# Side-chain preferences at an antibody interface with a TrfB repressor domain protein

The starting design was an antibody Fv modelled against a bacterial TrfB transcriptional repressor domain-containing protein, with both chains resting on a largely helical surface. All structures and outcomes described here are predictions from models, untested by experiment.

Target: MTAEQYDALVKLMRGSPDSAGNLAARRVLVDGVSKAEAGRETGASRSTVHLTVKRYIEGYELMKKVFSS

Starting design: VH: EVQLVQSGAEVKKPGASVKVSCKASGYTFTDYYMHWVRQAPGQGLEWIGYIDPDDGDTTYARKFQGRVTMTADTSTSTVYMELSSLRSEDTAVYYCARTVTRIPGDLAYWGQGTLVTVSS VL: DVQVTQSPSSLSASVGDRVTITCRSSQSSPSLLPFLGISWYLHKPGKAPQLLIYEDSNRASGVPDRFSGSGSGTDFTLTISSLQPEDFATYYCQQGLGGILTFGQGTKVEIK

The two are predicted to dock like this:
Amino acid sequence: MTAEQYDALVKLMRGSPDSAGNLAARRVLVDGVSKAEAGRETGASRSTVHLTVKRYIEGYELMKKVFSS
Amino acid sequence: EVQLVQSGAEVKKPGASVKVSCKASGYTFTDYYMHWVRQAPGQGLEWIGYIDPDDGDTTYARKFQGRVTMTADTSTSTVYMELSSLRSEDTAVYYCARTVTRIPGDLAYWGQGTLVTVSS
Amino acid sequence: DVQVTQSPSSLSASVGDRVTITCRSSQSSPSLLPFLGISWYLHKPGKAPQLLIYEDSNRASGVPDRFSGSGSGTDFTLTISSLQPEDFATYYCQQGLGGILTFGQGTKVEIK
């Protein structure tokens, strides 16, 4: 996932881009950092990192499916 | 070094079930989706489904829905795929594969394959 | 469901030839969301498949630069600029939508 795609998803899904969860998910999905390391960098809990990452993966896949023709 | 090591070949009769294991090493097991793909003799690659090892969530191809179950054991870093109600057309090499990124899709790392033979 | 069709089903070529394989999807990528890319795999009998290209044009780690991917809309192309002896294999394209993966039927590249 590109940074532009991630940032667009956060905006469209009304996420809080400066939250610890979103900062962690960005590190995971854009930069390829592990969920554990992203949690350490941001202070987000393990469950928050996992759920936030999954939220944007599901949004990404839904947008791909819906906007294909 | 990422490694996916699968269980050995299986011979089954029609109507039986098979459970294939895939032991992962060299990365954080719960960070990546694990897919299963098969190839029957003389056929192309066919996607079966995937599991998220972190929460056990699964997605299966429509063809296999109701016959396949994927599970993950985080204590052993092992994914299992069980296929039930076996038929002769289920004879194939079964592969586990890990994604390039944390997003489901693009399969960078593959197990060595497990031959499952279903014969009457 | 997405359908993915490869062309040709097989081809014969010599070492040093330029080879082109086409993948056509029943689903096109929209111009505003260019992330509906195609992956390409190399598969030899008795070996696991090898990822060559992901998301249309990104070369996987360790893949030589003679392999390139391109395309848009419904039509995607794998190009091998100068075929090497190790490149005789079956090639598969693959598209993923909504977490569902679909492989093309394969293209067998044989020695002439």
């Amino acid at each position: 996932m590109t940074a532009e795609q991630y940032d667009a998803l956060v905006k469209l899904m009304r996420g809080s881009p400066d939250s610890a969860g979103n900062l962690a998910a960005r590190r995971v999905l854009v930069d390829g950092v592990s969920k554990a390391e992203a949690g350490r960098e941001t202070g987000a809990s393990r469950s928050t990192v996992h759920l936030t990452v999954k939220r944007y993966i599901e949004g990404y896949e839904l947008m791909k499916k819906v906007f294909s023709s | 070094e990422v490694q996916l090591v699968q269980s050995g070949a299986e011979v089954k009769k029609p109507g039986a079930s098979v459970k294939v294991s895939c032991k992962a090493s060299g990365y954080t097991f719960t960070d990546y989706y694990m897919h299963w793909v098969r190839q029957a003799p003389g056929q192309g690659l066919e996607w079966i489904g995937y599991i998220d090892p972190d929460d056990g969530d699964t997605t299966y191809a429509r063809k296999f829905q109701g016959r396949v179950t994927m599970t993950a054991d985080t204590s052993t870093s092992t994914v299992y795929m069980e296929l039930s109600s076996l038929r002769s057309e289920d004879t194939a090499v079964y592969y586990c594969a890990r994604t390039v990124t944390r997003i489901p899709g693009d399969l960078a790392y593959w197990g060595q394959g497990t031959l499952v033979t279903v014969s009457s | 469901d997405v359908q993915v069709t490869q062309s040709p089903s097989s081809l014969s070529a010599s070492v040093g030839d330029r080879v082109t394989i086409t993948c056509r999807s029943s689903q096109s990528s929209p111009s505003l969301l260019p992330f509906l890319g195609i992956s390409w795999y190399l598969h030899k009998p008795g070996k696991a498949p090898q990822l060559l290209i992901y998301e249309d044009s990104n070369r996987a780690s360790g893949v030589p630069d003679r392999f390139s991917g391109s395309g848009s809309g419904t039509d995607f192309t794998l190009t091998i600029s100068s075929l090497q002896p190790e490149d005789f294999a079956t090639y598969y394209c693959q598209q993923g939508l909504g977490g569902i993966l679909t492989f093309g039927q394969g293209t067998k590249v044989e020695i002439k």

Numbering is sequential along each chain. Antibody residues are marked VH or VL, and unmarked residues belong to the target.

In CDR-H2, VH Asp52, VH Asp54, VH Asp55 and VH Asp57 faced a basic patch formed by Lys35, Arg46, His50 and Lys54. CDR-H3 lay against Met1, Val28, Ile57 and Tyr60. CDR-L1 and CDR-L3 covered the target's C-terminal stretch, from Tyr60 to Ser69.

## 1. VH D52L/VL L97D

VH Asp52 formed a salt bridge with Lys54, and VL Leu97 rested against Lys64 and Ser68. The double substitution ranked lower than the starting design and could not be placed reliably on the target. Loss of the charge pair, the nonpolar contact or both may have been responsible.

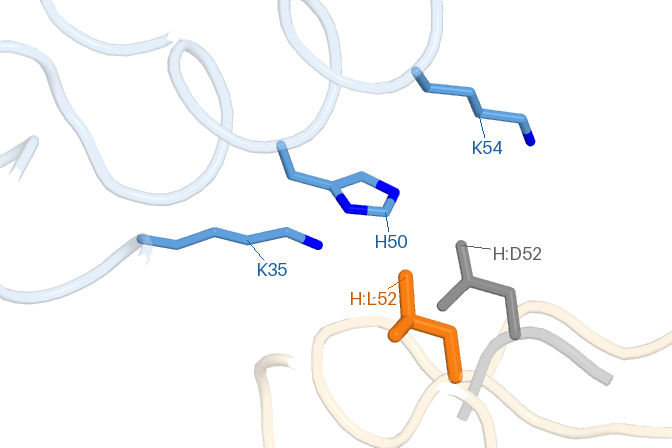
VH D52L beside Lys35, His50 and Lys54, with the old side chain gray, the new one orange and target residues blue. The close-ups each come from a single predicted structure, whose polar contacts are dashed; only those that persist from model to model count as bonds in the text.

## 2. VH I103T/A108D

VH Ile103 touched Met1 and Tyr60, whereas VH Ala108 had no consistent target contact. Predicted affinity was lower with the pair, and no dependable binding geometry emerged. The small, polar threonine may have suited this nonpolar surface poorly, although the added charge could also have contributed.

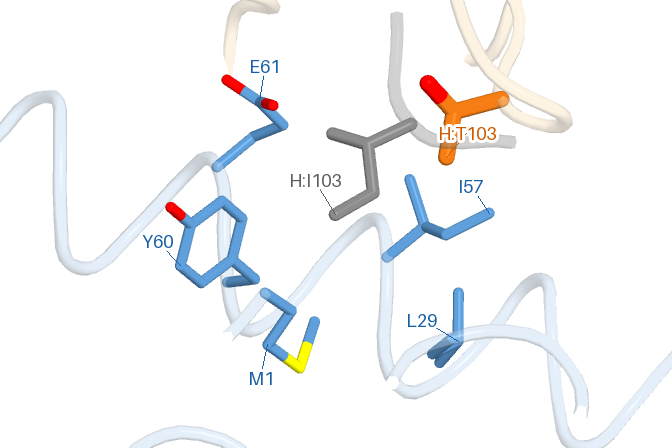
VH I103T with Met1, Leu29, Ile57, Tyr60 and Glu61.

## 3. VL F35M

The ring of VL Phe35 sat among Gln5, Tyr60, Met63 and Lys64. Methionine was predicted to destabilize the complex. Its contacts remained uncertain, but a flexible chain probably filled this site less well than a broad, rigid ring.

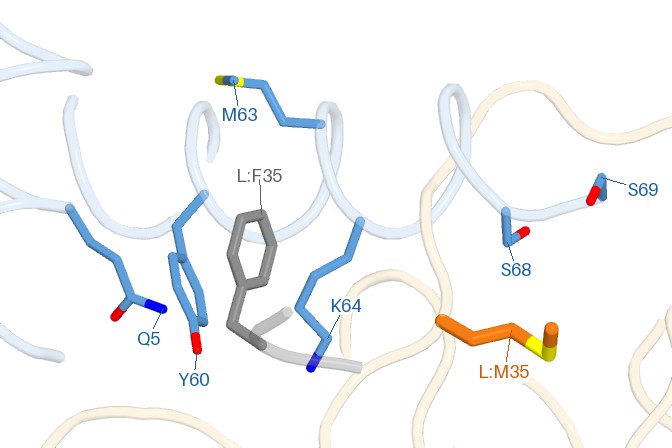
VL F35M laid onto the earlier design's pose, with Gln5, Tyr60, Met63 and Lys64.

## 4. VH R102P

VH Arg102 lay against Val28 and Gly32 and hydrogen-bonded to the backbone of Gly32 and Val33. The proline variant ranked about level with the starting design and was not kept. Proline retained only the Val28 contact, and VH Thr30 lost its backbone bond to Lys35. New contacts from VH Ile103 to Leu29 and from VL Ser28 to Ser68 may have compensated, or the arginine's bonds may have added little.

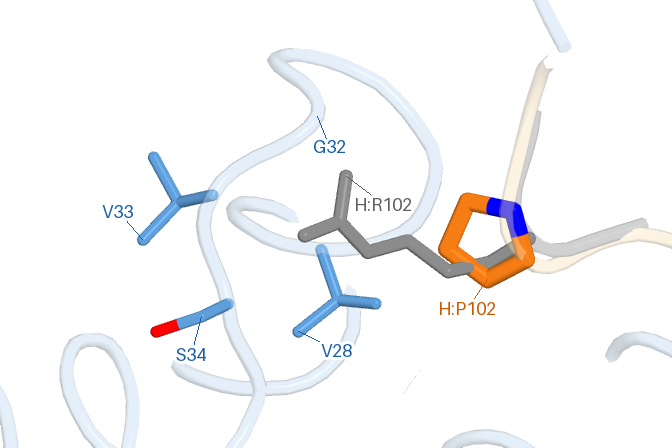
VH R102P with Val28, Gly32, Val33 and Ser34.

## 5. VL G96P

The backbone of VL Gly96, in CDR-L3, hydrogen-bonded to Lys64. Proline was disfavored by the calculation, which left the arrangement of the complex unresolved. Its ring restricts backbone rotation and may have prevented the loop from presenting that bond.

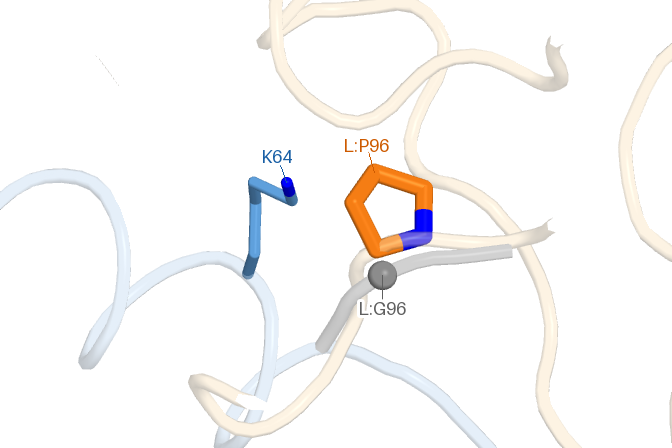
VL G96P laid onto the earlier design's pose, with Lys64.

## 6. VH D54L

VH Asp54 made salt bridges with Lys35 and Arg46 and lay hydrogen-bonded against His50. The leucine variant was expected to be a weaker binder. It could not be positioned reliably, plausibly because leucine offers the basic patch neither a charge nor a side-chain hydrogen-bond acceptor.

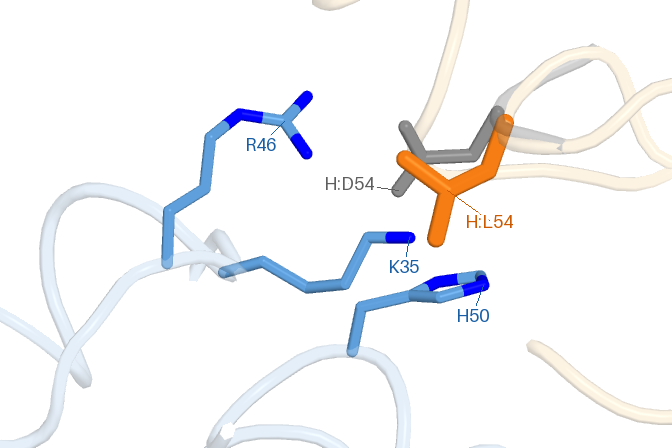
VH D54L laid onto the earlier design's pose, with Lys35, Arg46 and His50.

## 7. VH I103M

This trial replaced VH Ile103, the CDR-H3 residue against Met1 and Tyr60, on its own. Predicted affinity was higher, making this the best design so far. Methionine kept both contacts and also reached Ile57, while VH Pro104 met Glu61. A longer, unbranched nonpolar chain probably followed the surface more closely.

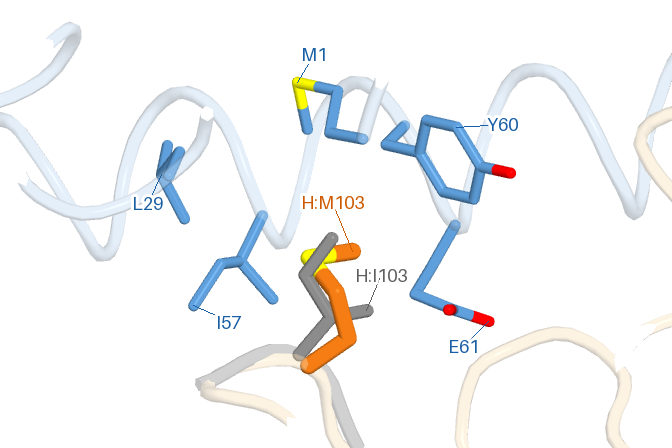
VH I103M with Met1, Leu29, Ile57, Tyr60 and Glu61.

## 8. VL L36D

In the best design so far, VL Leu36 leaned on Lys64 and Ser68. Aspartate left predicted affinity essentially unchanged and was not retained. It found no lasting partner, and VL Ser28 lost its backbone bond with Ser69, suggesting that the lost interactions mattered little here.

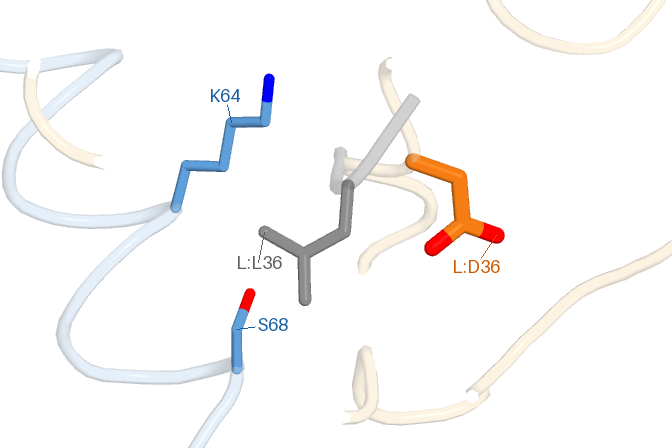
VL L36D with Lys64 and Ser68.

## 9. VL P34F

VL Pro34, in CDR-L1, made no persistent target contact. Phenylalanine was predicted to stabilize the complex and was carried forward. It settled against Tyr60, Met63, Lys64 and Phe67, while VL Phe35 gave up Tyr60. The gain probably came from covering more nonpolar surface, though removing proline may also have freed the loop.

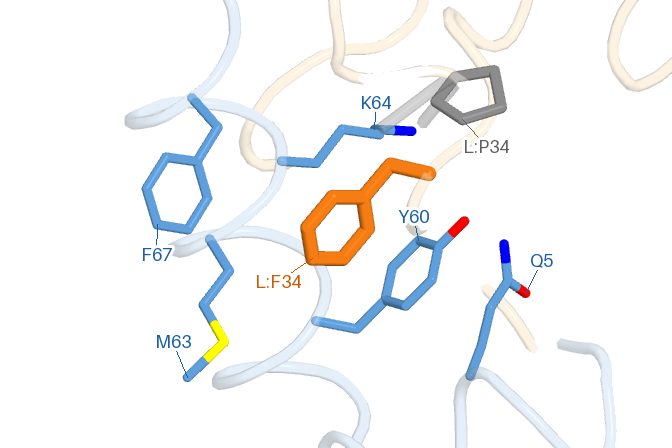
VL P34F with Gln5, Tyr60, Met63, Lys64 and Phe67.

## 10. VL Q27T/F34I

VL Gln27 touched Ser69, and VL Phe34 covered Tyr60, Met63, Lys64 and Phe67. Replacing both gave a variant that ranked far lower than the best design so far. Threonine contacted Ser68, while isoleucine met only Gln5, to which its backbone also hydrogen-bonded. Lost aromatic packing was a likely cause, though neither substitution was tested alone.

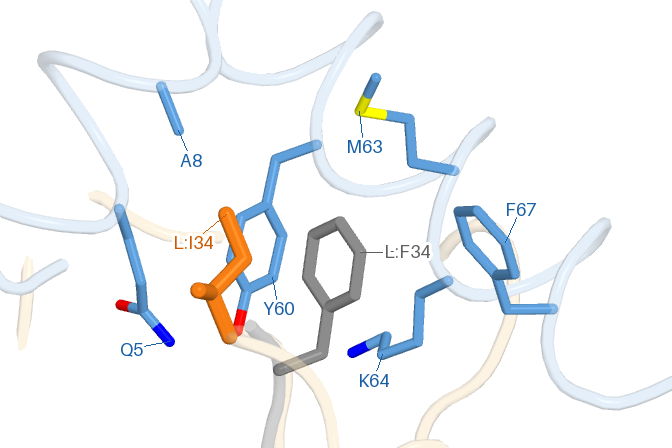
VL F34I with Gln5, Ala8, Tyr60, Met63, Lys64 and Phe67.

## 11. VL Q27H/F34I

Here histidine replaced VL Gln27 beside Ser69, and isoleucine replaced VL Phe34 on the C-terminal helix. Predicted affinity was much lower. Histidine touched Ser68, and isoleucine had no stable contact. The shared isoleucine was the simplest explanation for both results, but both variants also lacked the glutamine.

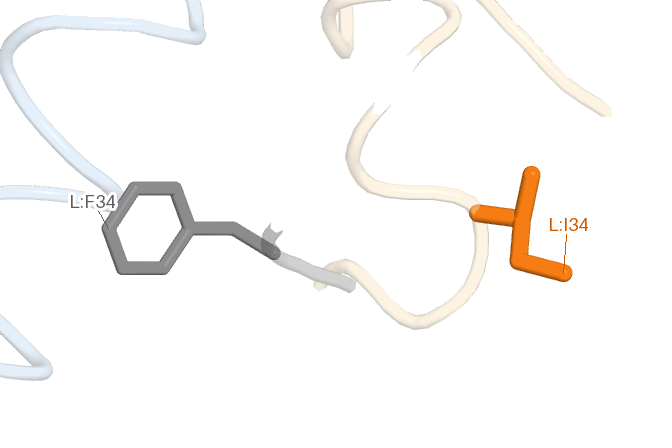
VL F34I with the old binder laid onto the new pose and no target residue near enough to draw.

## 12. VL G37D/G96F

VL Gly37 had no regular target partner, and VL Gly96 bonded to Lys64 through its backbone. The calculation favored the pair, and both substitutions were kept. Phenylalanine preserved that bond and lay against Glu61, while aspartate grazed Lys64. VH Thr30 gained a hydrogen bond to Arg46, although Glu61 lost its contacts with VH Pro104, VL Gly98 and VL Gly99. Added packing, charge attraction or both may have outweighed these losses.

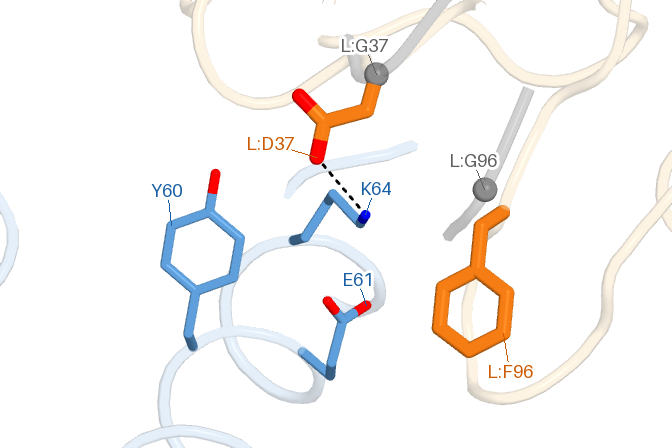
VL G37D/G96F with Tyr60, Glu61 and Lys64.

## 13. VL L33K/L36D

By this stage, neither VL Leu33 nor VL Leu36 consistently touched the target. The variant ranked higher and became the best design so far. Lysine brushed Gln5, the aspartate made backbone hydrogen bonds to Tyr60 and Lys64, and VL Phe35 reached Phe67, suggesting a better-seated CDR-L1. Because VL L36D had been neutral in trial 8, the gain may have depended on the lysine or on the intervening substitutions.

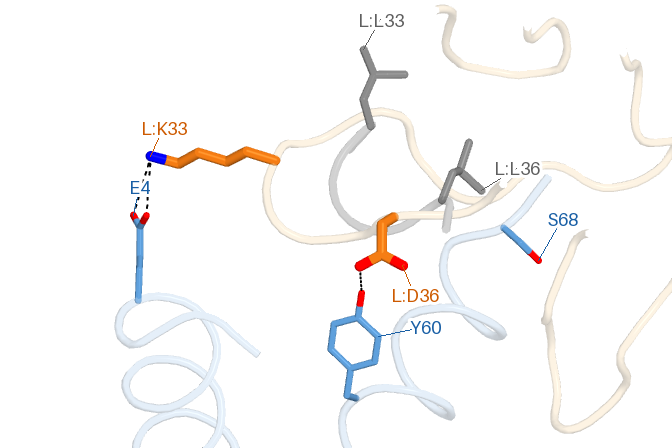
VL L33K/L36D with Glu4, Tyr60 and Ser68.

## 14. VH D31Y/Y33L

In CDR-H1, VH Asp31 touched Ser34 and hydrogen-bonded to the Lys35 backbone, while VH Tyr33 rested on Ile57. The pair was predicted to destabilize the complex greatly, and no reliable placement was found. Tyrosine may have crowded a small polar site, or leucine may have fallen short of Ile57.

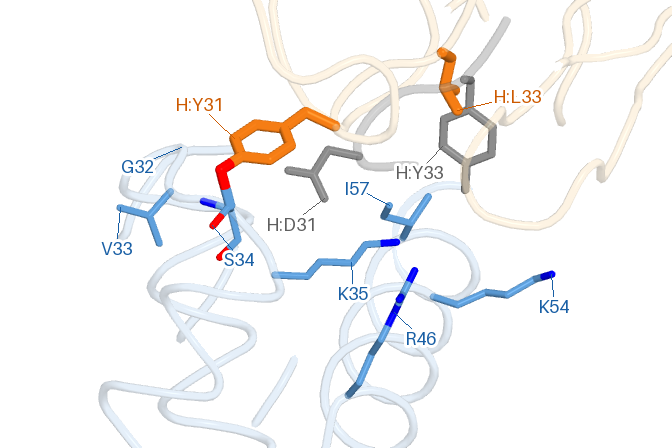
VH D31Y/Y33L with Ser34, Lys35, Arg46, Lys54 and Ile57.

## 15. VH M103L/VL F96N

VH Met103 spanned Met1, Ile57 and Tyr60, and VL Phe96 engaged Glu61 and Lys64. The variant was expected to be a much weaker binder. Leucine lost Met1, and asparagine kept only the backbone bond to Lys64. VL Asp36 also lost its hydrogen bonds, although VH Pro104 and VL Gly99 regained Glu61. Reduced packing at either position may have loosened the wider interface.

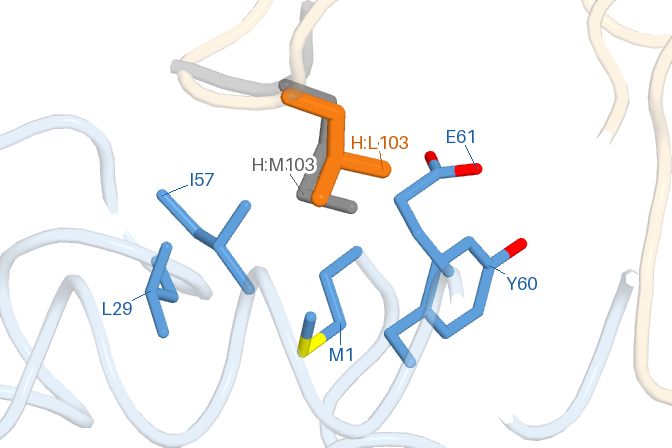
VH M103L with Met1, Leu29, Ile57, Tyr60 and Glu61.

## 16. VH R102S

VH Arg102 still engaged Val28, Gly32 and Val33. Serine made little difference to the ranking and was not adopted. It only skimmed Val28, Leu29 and Ile57. Together with the proline result, this suggested that the arginine's hydrogen bonds brought little net benefit, perhaps because water could replace them.

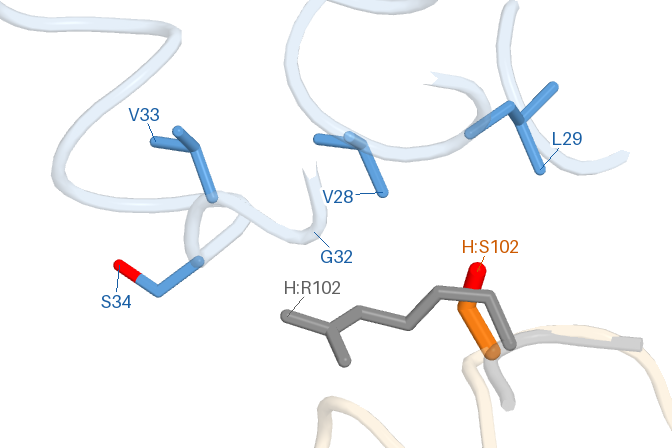
VH R102S with Val28, Leu29, Gly32, Val33 and Ser34.

## 17. VH D55P

VH Asp55 lay hydrogen-bonded against His50 and formed a salt bridge with Lys54. Proline was strongly disfavored by the calculation. It kept only the packing against His50. In addition, VH Asp52 lost its bridge to Lys54, and VH Asp54 lost its bridge to Lys35 and its hydrogen bond to His50. Besides removing a charge, proline probably distorted the acidic loop.

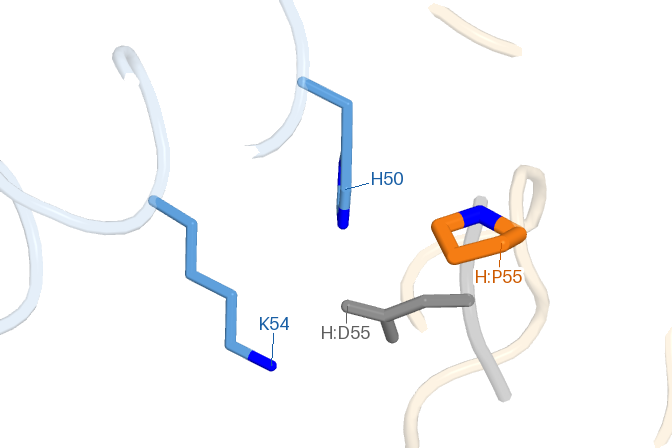
VH D55P with His50 and Lys54.

## The final design and what the predictions favor

The best design overall came from trial 13. It carried VH I103M and VL L33K/P34F/L36D/G37D/G96F and ranked far higher than the starting design. In its confidently modelled interface, VL Phe34 lay against Gln5, Ala8 and Tyr60, while VL Phe35 covered Tyr60, Met63, Lys64 and Phe67.

Final design: VH: EVQLVQSGAEVKKPGASVKVSCKASGYTFTDYYMHWVRQAPGQGLEWIGYIDPDDGDTTYARKFQGRVTMTADTSTSTVYMELSSLRSEDTAVYYCARTVTRMPGDLAYWGQGTLVTVSS VL: DVQVTQSPSSLSASVGDRVTITCRSSQSSPSLKFFDDISWYLHKPGKAPQLLIYEDSNRASGVPDRFSGSGSGTDFTLTISSLQPEDFATYYCQQFLGGILTFGQGTKVEIK

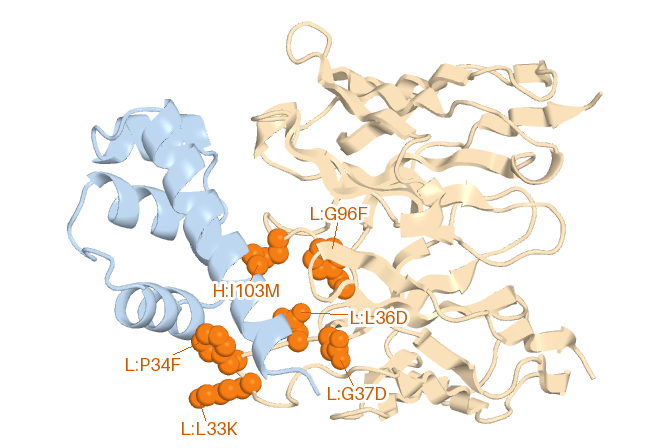
The final complex, with the target pale blue, the binder pale orange and side chains that differ from the start as orange spheres.

The predictions favor a binder that meets the basic patch with acidic side chains, most clearly aspartates at VH 54 and VH 55, and probably at VH 52. On the nonpolar surface around Tyr60, they favor a long, flexible methionine at VH 103 and aromatic rings at VL 34 and VL 35. Paired substitutions give less direct support to VL Phe96 with VL Asp37, to VL Lys33 with VL Asp36, and to keeping VH Asp31, VH Tyr33 and VL Leu97.

They disfavor replacing the CDR-H2 acids with nonpolar residues, exchanging the CDR-L1 phenylalanines for aliphatic side chains, and placing proline at VH 55 or VL 96. VH 102 tolerated both proline and serine, so a residue that appears well connected in a model need not carry much of the predicted affinity.